# Tuning a minibinder against an IS110 family transposase

The target, an IS110 family transposase from a Pyrinomonadaceae bacterium: MQLQKLRLSPVLTTQRDEWLVLADELSKRILAVERWLKRQAKDDERVQRAQTHAGVELLTSLCLVHTLGDVARFSNPRKVTAYVGLDVTEHSSAERKVYGGISKAGSRLLRYLLVEAGQTAAKSDEQLRDFYQQVMKRRGKAKAKVAVARKLLVRLFIMLRDEIDYAEFLRRGKQTT

The starting minibinder, 67 residues long: SSEILKELGLDSPEFQKRLSDLFSKLFDDFEDRFDNGDLDDDDFFDKFGGREAIIFGLPYFIALKDS

Predicted complex (target, then binder):
């Protein structure tokens, strides 16, 4: 077991022992779980499409597709950001605390993954990088990371709704700017 | 869907409870940091350790969403 390679934030160090026990119990299963997740993604065009976006990997795309379901049910991007809990004007802290248990965790997982993916995407996507820096100057790094995550979610929603990949999304964006 | 969880070795009620409890603690911590602006470190996600929780949480989310 290579649990000592696991990196934890200083605040999560107090929870590390519980993780180490669980990870030890799951270590023999991690490859099978990863293979199963890859199989879920292999023939899903929505997952493949989302993965074309910079910073969006297998876990993020799977979580996105299964959280949103049929995107036709969302009439506009603001309903998607509210549904996921990335809307700037919500009492998101109180709402997030109501979502307990693993079966209710979809939006919590997605918020985490989108903040991570947005941070990665902003390293190579010029529009997201410029947007990050603009918000960061006014509101600080943490709020800028959340704002980029929200913008990434809107982009991914449009890509799923219109059935286009990242290259086409960027091409259409140049026509509108 | 419970067949997939059994095949993956994730069907024990005791194990599901332990994972759910830790999941809640980790994401409560993330959300508190989110609200308090403690996400400033560029390597935060390298240190958070949440990807393993997500790898094991996604099968439950995917397998149970159909109900």
């Amino acid at each position: 077991m290579q649990l000592q390679k696991l990196r934890l934030s200083p605040v999560l160090t107090t929870q590390r022992d519980e993780w180490l026990v669980l990870a030890d119990e799951l270590s023999k299963r991690i490859l099978a779980v990863e293979r199963w997740l890859k199989r879920q993604a292999k023939d899903d065009e929505r997952v493949q499409r989302a993965q074309t976006h910079a910073g969006v990997e297998l876990l993020t795309s799977l979580c996105l597709v299964h959280t949103l379901g049929d995107v036709a049910r969302f009439s506009n991007p603001r309903k998607v950001t509210a549904y996921v809990g990335l809307d700037v004007t919500e009492h998101s802290s109180a709402e997030r605390k109501v979502y307990g248990g693993i079966s209710k965790a979809g939006s919590r997982l997605l918020r985490y993954l989108l903040v991570e993916a947005g941070q990665t995407a902003a390293k190579s996507d010029e529009q997201l990088r410029d947007f990050y820096q603009q918000v960061m100057k006014r509101r600080g790094k943490a709020k800028a990371k959340v704002a980029v995550a929200r913008k990434l979610l809107v982009r991914l929603f449009i890509m799923l709704r219109d059935e286009i990949d990242y290259a086409e999304f960027l091409r259409r964006g140049k026509q509108t700017t | 869907s419970s067949e997939i969880l059994k095949e993956l070795g994730l069907d024990s009620p005791e194990f599901q409870k332990r994972l759910s409890d830790l999941f809640s603690k980790l994401f409560d911590d993330f959300e508190d940091r989110f609200d308090n602006g403690d996400l400033d470190d560029d390597d935060f996600f390298d240190k958070f350790g949440g990807r393993e929780a997500i790898i094991f949480g996604l099968p439950y989310f995917i397998a149970l969403k159909d109900s």

The site was mostly helical. It included a largely hydrophobic surface around the target's I30, V33, W36, L37, L59, L109 and Y112, an arginine cluster of R96, R108 and R111, and a patch formed by K141, A142 and K145. All structures and outcomes here were computed, and none was confirmed by experiment.

Each round mutated the reference, meaning the best design so far, and was compared with it.

## The central loop and flanking helices

Round 1 changed D to E at position 40, in the binder's central loop, and underperformed in silico. The aspartate had rested against the target's K141 and hydrogen-bonded to the backbone of A142. Glutamate kept the charge but only grazed this patch, suggesting that the shorter side chain fitted better. The mutation was dropped.

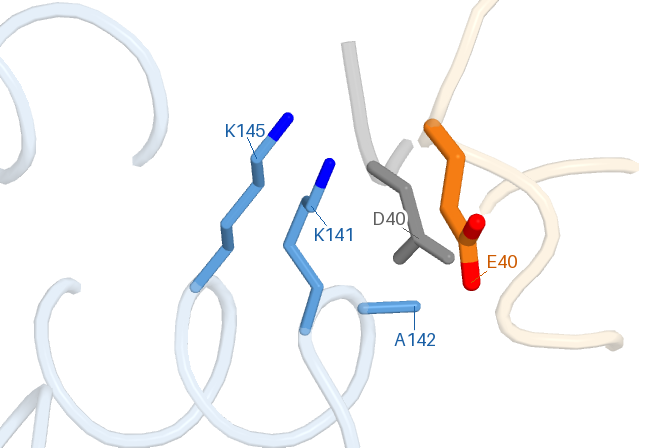
D to E at binder position 40 beside the target's K141, A142 and K145, with the old side chain gray, the new one orange and target residues blue. These views use one predicted model apiece and draw its polar contacts as dashes; the text counts only contacts that most of the models share.

Round 2 combined D to E at position 41, R to K at 51 and Y to R at 60, and scored far below the reference. In the loop, D41 had made a backbone hydrogen bond to the target's K145. In helix 3, R51 had formed salt bridges with the target's E57 and E116, and Y60 had leaned on its I102. The variant could not be placed reliably, so no single mutation could be blamed.

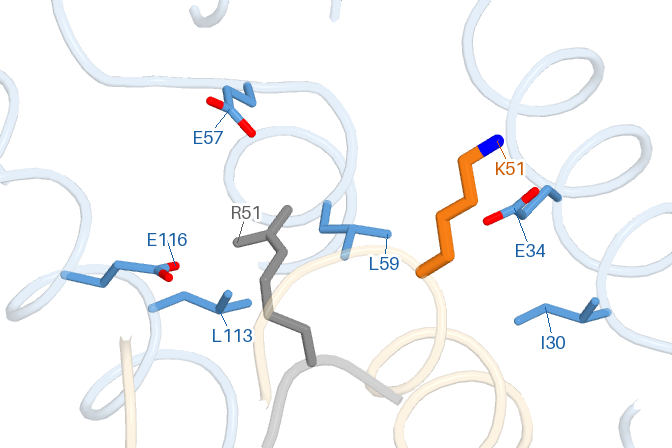
R to K at position 51, laid onto the earlier design's pose, near the target's E34, E57 and E116.

Round 3, L to Y at position 8 with K to D at 47, brought a large predicted loss. The helix 1 leucine had nestled against the target's A32, V33 and W36, whereas the loop lysine had hardly reached the target. Tyrosine may have been too bulky, or the charge reversal may have disturbed the loop, but the variant's placement was too uncertain to tell.

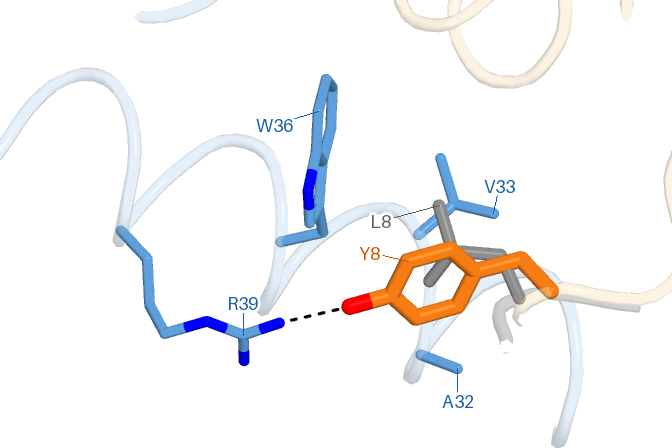
L to Y at position 8, with the target's A32, V33, W36 and R39.

In round 4, E to Q at position 31, L to F at 39 and K to R at 47 made predicted binding much weaker, and no convincing complex emerged. The binder's E31, in helix 2, had paired with the target's arginine cluster, and its L39 had sat against the target's A142. Losing the charge or crowding the loop were both plausible causes. The starting design remained the reference.

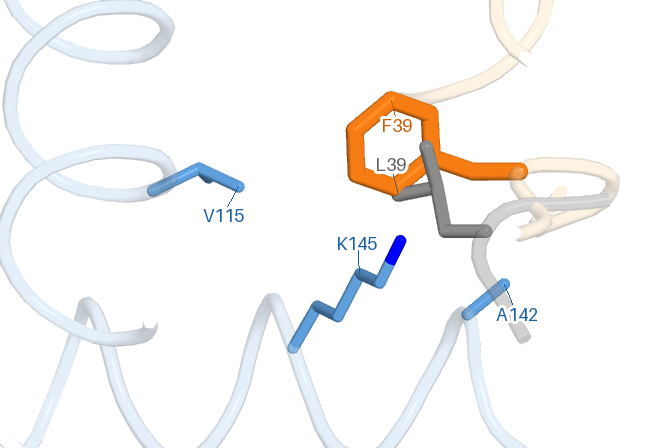
L to F at position 39, with the target's V115, A142 and K145.

## Helix 2 and its neighbours

Round 5 paired L to T at position 26 with P to A at 59, and outperformed the reference in silico. Position 26 gave up its contact with the target's L12. At 59, proline had touched the target's V33, W36 and L37, while alanine kept only W36. Elsewhere, the binder's D42 and R51 gained salt bridges to the target's K145 and E34, respectively. Removing a proline may have relaxed helix 3, though neither mutation was tested alone. Both were carried forward.

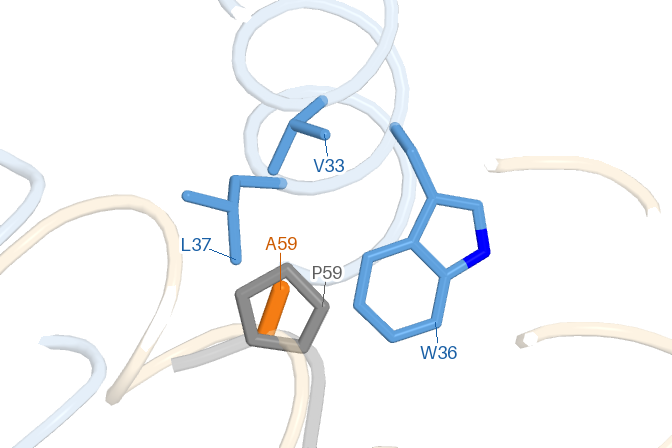
P to A at position 59, with the target's V33, W36 and L37.

Round 6 changed only E to K at position 31 and was far inferior by the score. The glutamate had formed salt bridges with the target's R108 and R111, and with lysine the binder found no dependable placement. A positive charge facing arginines probably turned attraction into repulsion. Glutamate stayed.

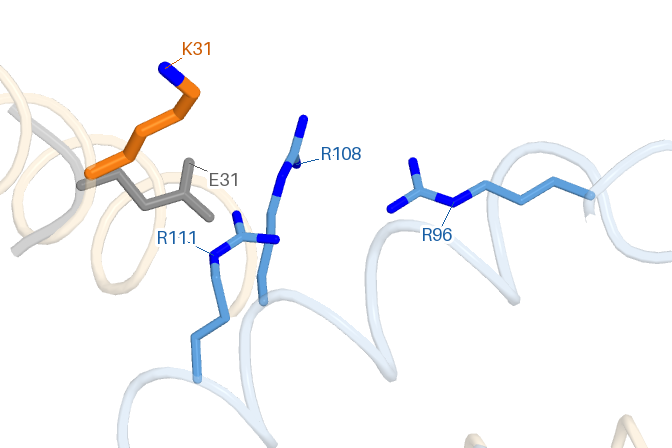
E to K at position 31, with the target's R96, R108 and R111.

Round 7, L to Y at position 19, gave a predicted gain. Leucine had contacted the target's I102. Tyrosine kept that contact and also reached the target's W19 and L22, so the larger ring probably covered more hydrophobic surface. This variant became the reference.

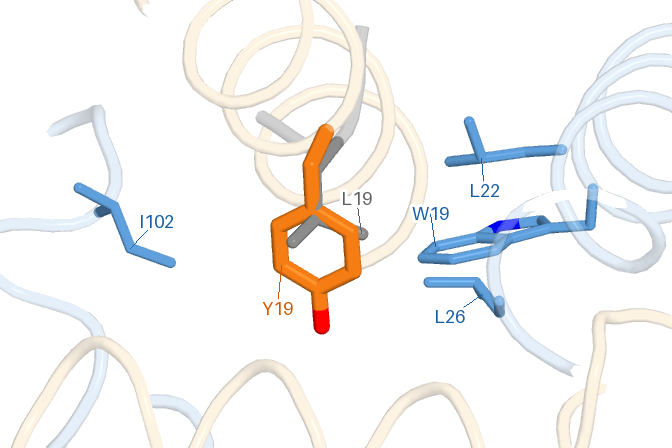
L to Y at position 19, with the target's W19, L22, L26 and I102.

With D to E at position 11 and F to M at 27, round 8 scored above the reference. Loop position 11 had no lasting target contact in either form. Phenylalanine had lain against the target's R108 and L109, with a backbone hydrogen bond to R108, while methionine kept just the packing on R108. The binder's F34 and F45 picked up the target's V115 and E116, respectively. A flexible side chain may have let neighbours settle, but the contacts gave no clear explanation. Both mutations were kept.

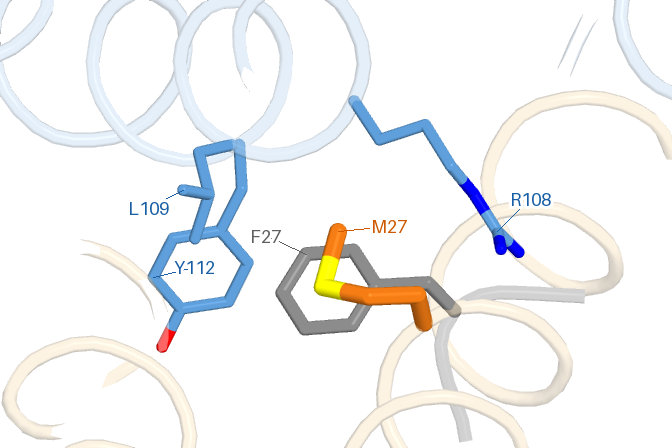
F to M at position 27, with the target's R108, L109 and Y112.

Round 9 introduced F to Y at position 23, E to D at 31 and E to D at 52, and was superior by the score. The ring at 23 stayed on the target's L109. Aspartate at 31 preserved the salt bridges to R108 and R111 and also packed against R108, consistent with charge mattering more than length there. Position 52, in helix 3, traded the target's L6 for I30. Credit could not be divided, and all three entered the reference.

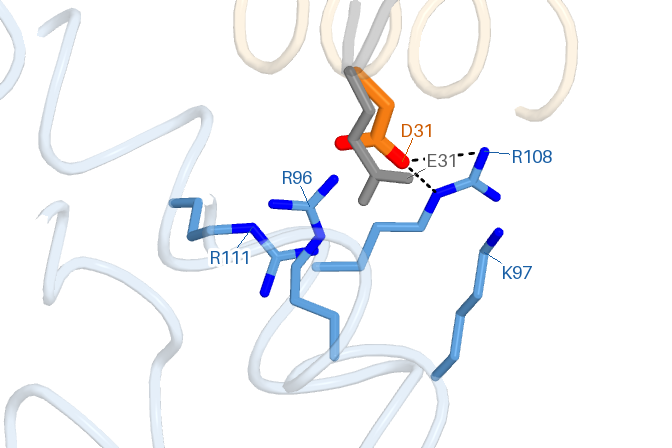
E to D at position 31, with the target's R96, K97, R108 and R111.

## The hydrophobic surface and the interface edges

Round 10, S to A at position 12 with L to S at 58, scored level with the reference and was not adopted. Alanine lost the loop serine's hydrogen bond to the target's R29. In helix 3, leucine had packed among the target's L37, L59, L62, C63 and L109, which serine largely abandoned. The binder's K65 gained a hydrogen bond to the backbone of the target's H66, but that hardly explained why so much lost packing went unpenalized.

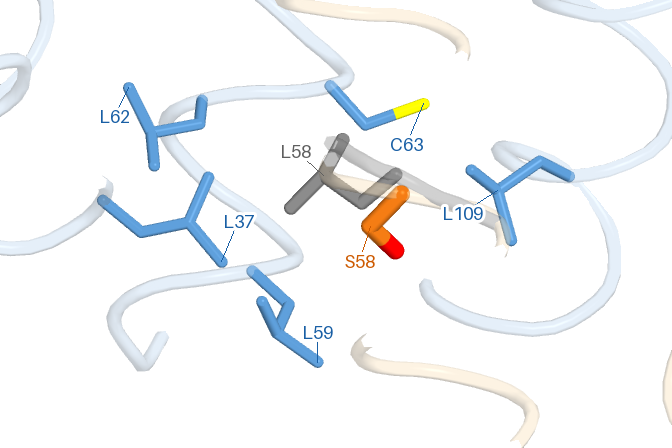
L to S at position 58, with the target's L37, L59, L62, C63 and L109.

Predicted binding was weaker in round 11, which made F to T at position 30 and D to F at 52. The ring at 30 had spanned the target's R111, Y112 and V115, whereas threonine touched only Y112. The new ring at 52 added the target's W19, A23 and L26 to its I30 contact, but the binder shifted and its L39 left the target's A142. The new packing apparently did not compensate, and the pair was discarded.

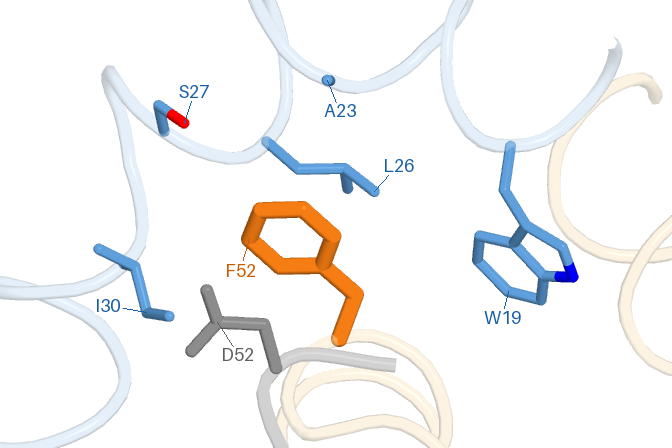
D to F at position 52, with the target's W19, A23, L26, S27 and I30.

Round 12 repeated D to E at position 40, this time with essentially no predicted change. Glutamate again lost the hydrogen bond to the target's A142 backbone and the packing on K141. Given round 1, the cost of those losses seemed to depend on the rest of the binder. Aspartate was retained.

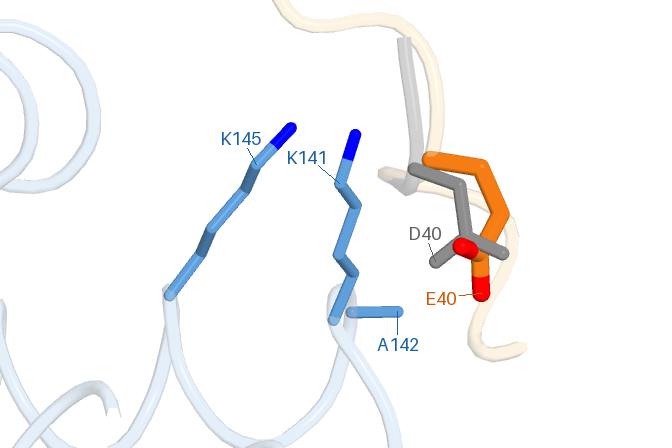
D to E at position 40, with the target's K141, A142 and K145.

Round 13 combined F to M at position 30, I to V at 54 and I to L at 55, and underperformed heavily in silico. Methionine held the target's Y112 but lost R111 and V115. In helix 3, position 54 swapped the target's Y112 for L59, position 55 lost the target's V33, and the whole binder moved. All three side chains remained hydrophobic, which suggested that shape mattered too. None was kept.

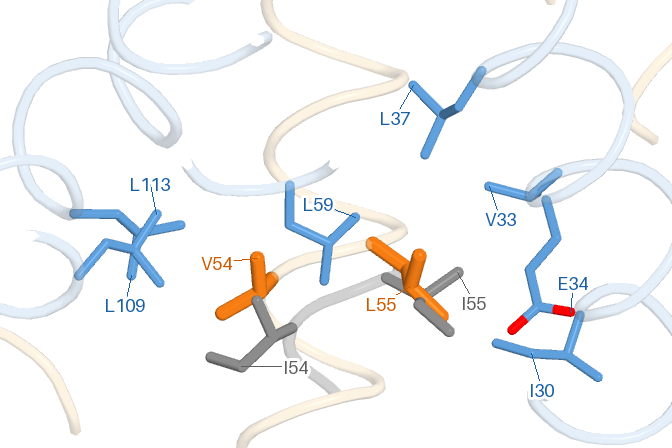
I to L at position 55 and I to V at 54, with target residues including I30, V33, L37, L59 and L109.

Round 14, S to N at position 12, scored on a par with the reference, which stayed in place. Asparagine only brushed the target's R29 where serine had hydrogen-bonded. As in round 10, that bond appeared dispensable.

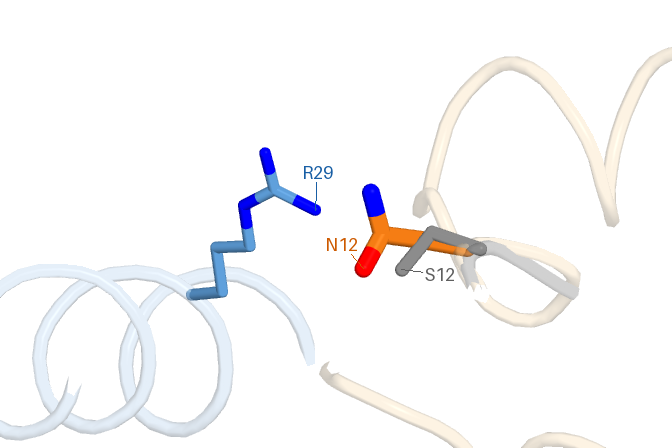
S to N at position 12, with the target's R29.

Round 15 made F to L at both positions 34 and 56, for a large predicted loss, and was set aside. In helix 2, F34 had fitted among the target's L86, R96, R111 and V146, and leucine reached only V146. Position 56 went from skimming the target's I30 to contacting its L26. Losing the ring at 34 seemed the likelier cause, although it was not isolated.

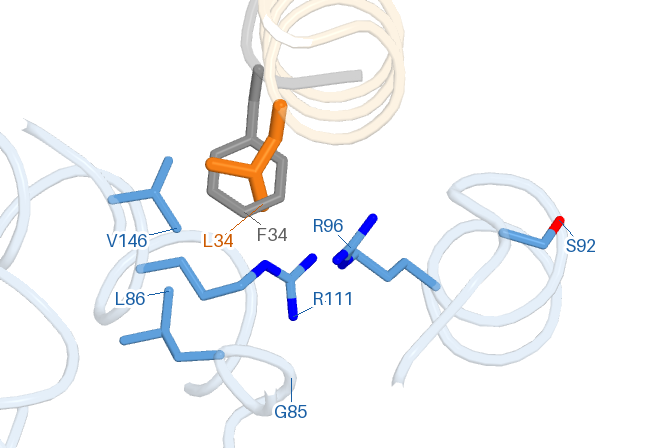
F to L at position 34, with target residues including L86, R96, R111 and V146.

## The complete interface

The best design came from round 9. It carried the mutations of rounds 5, 7, 8 and 9 and scored far above the start, with a confidently predicted interface.

Its sequence: SSEILKELGLESPEFQKRYSDLYSKTMDDFDDRFDNGDLDDDDFFDKFGGRDAIIFGLAYFIALKDS

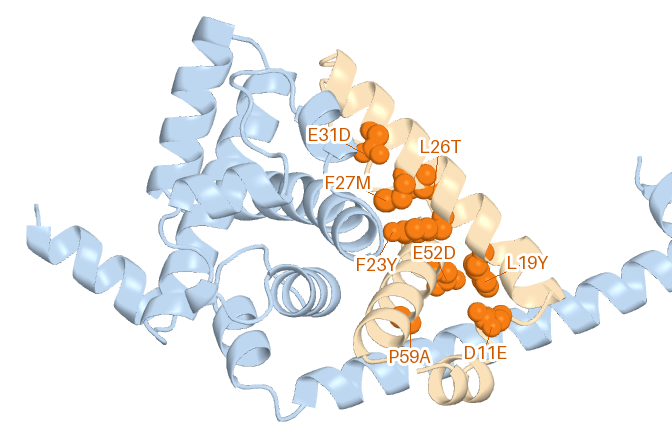
The final complex, with the target pale blue, the binder pale orange and side chains that differ from the start as orange spheres.

The predictions favored a negative charge at binder position 31, facing the target's R108 and R111, within an acidic set that included D28, D35, D40 and D42. They also favored aromatic rings: tyrosine at 19 and, on evidence from combined mutations, phenylalanine at 30 over the target's Y112 and V115 and at 34 between its L86 and V146. The binder's L8, I54 and I55 supplied aliphatic packing along the hydrophobic surface, and the best design had alanine in place of proline at 59.

Position 12 tolerated change, as did 58 in one paired test, while lengthening D40 never helped. The clearest thing to avoid was a positive charge facing the arginine cluster. The predictions also argued against giving up the rings at 30 and 34, and against assuming that similar hydrophobic side chains were interchangeable.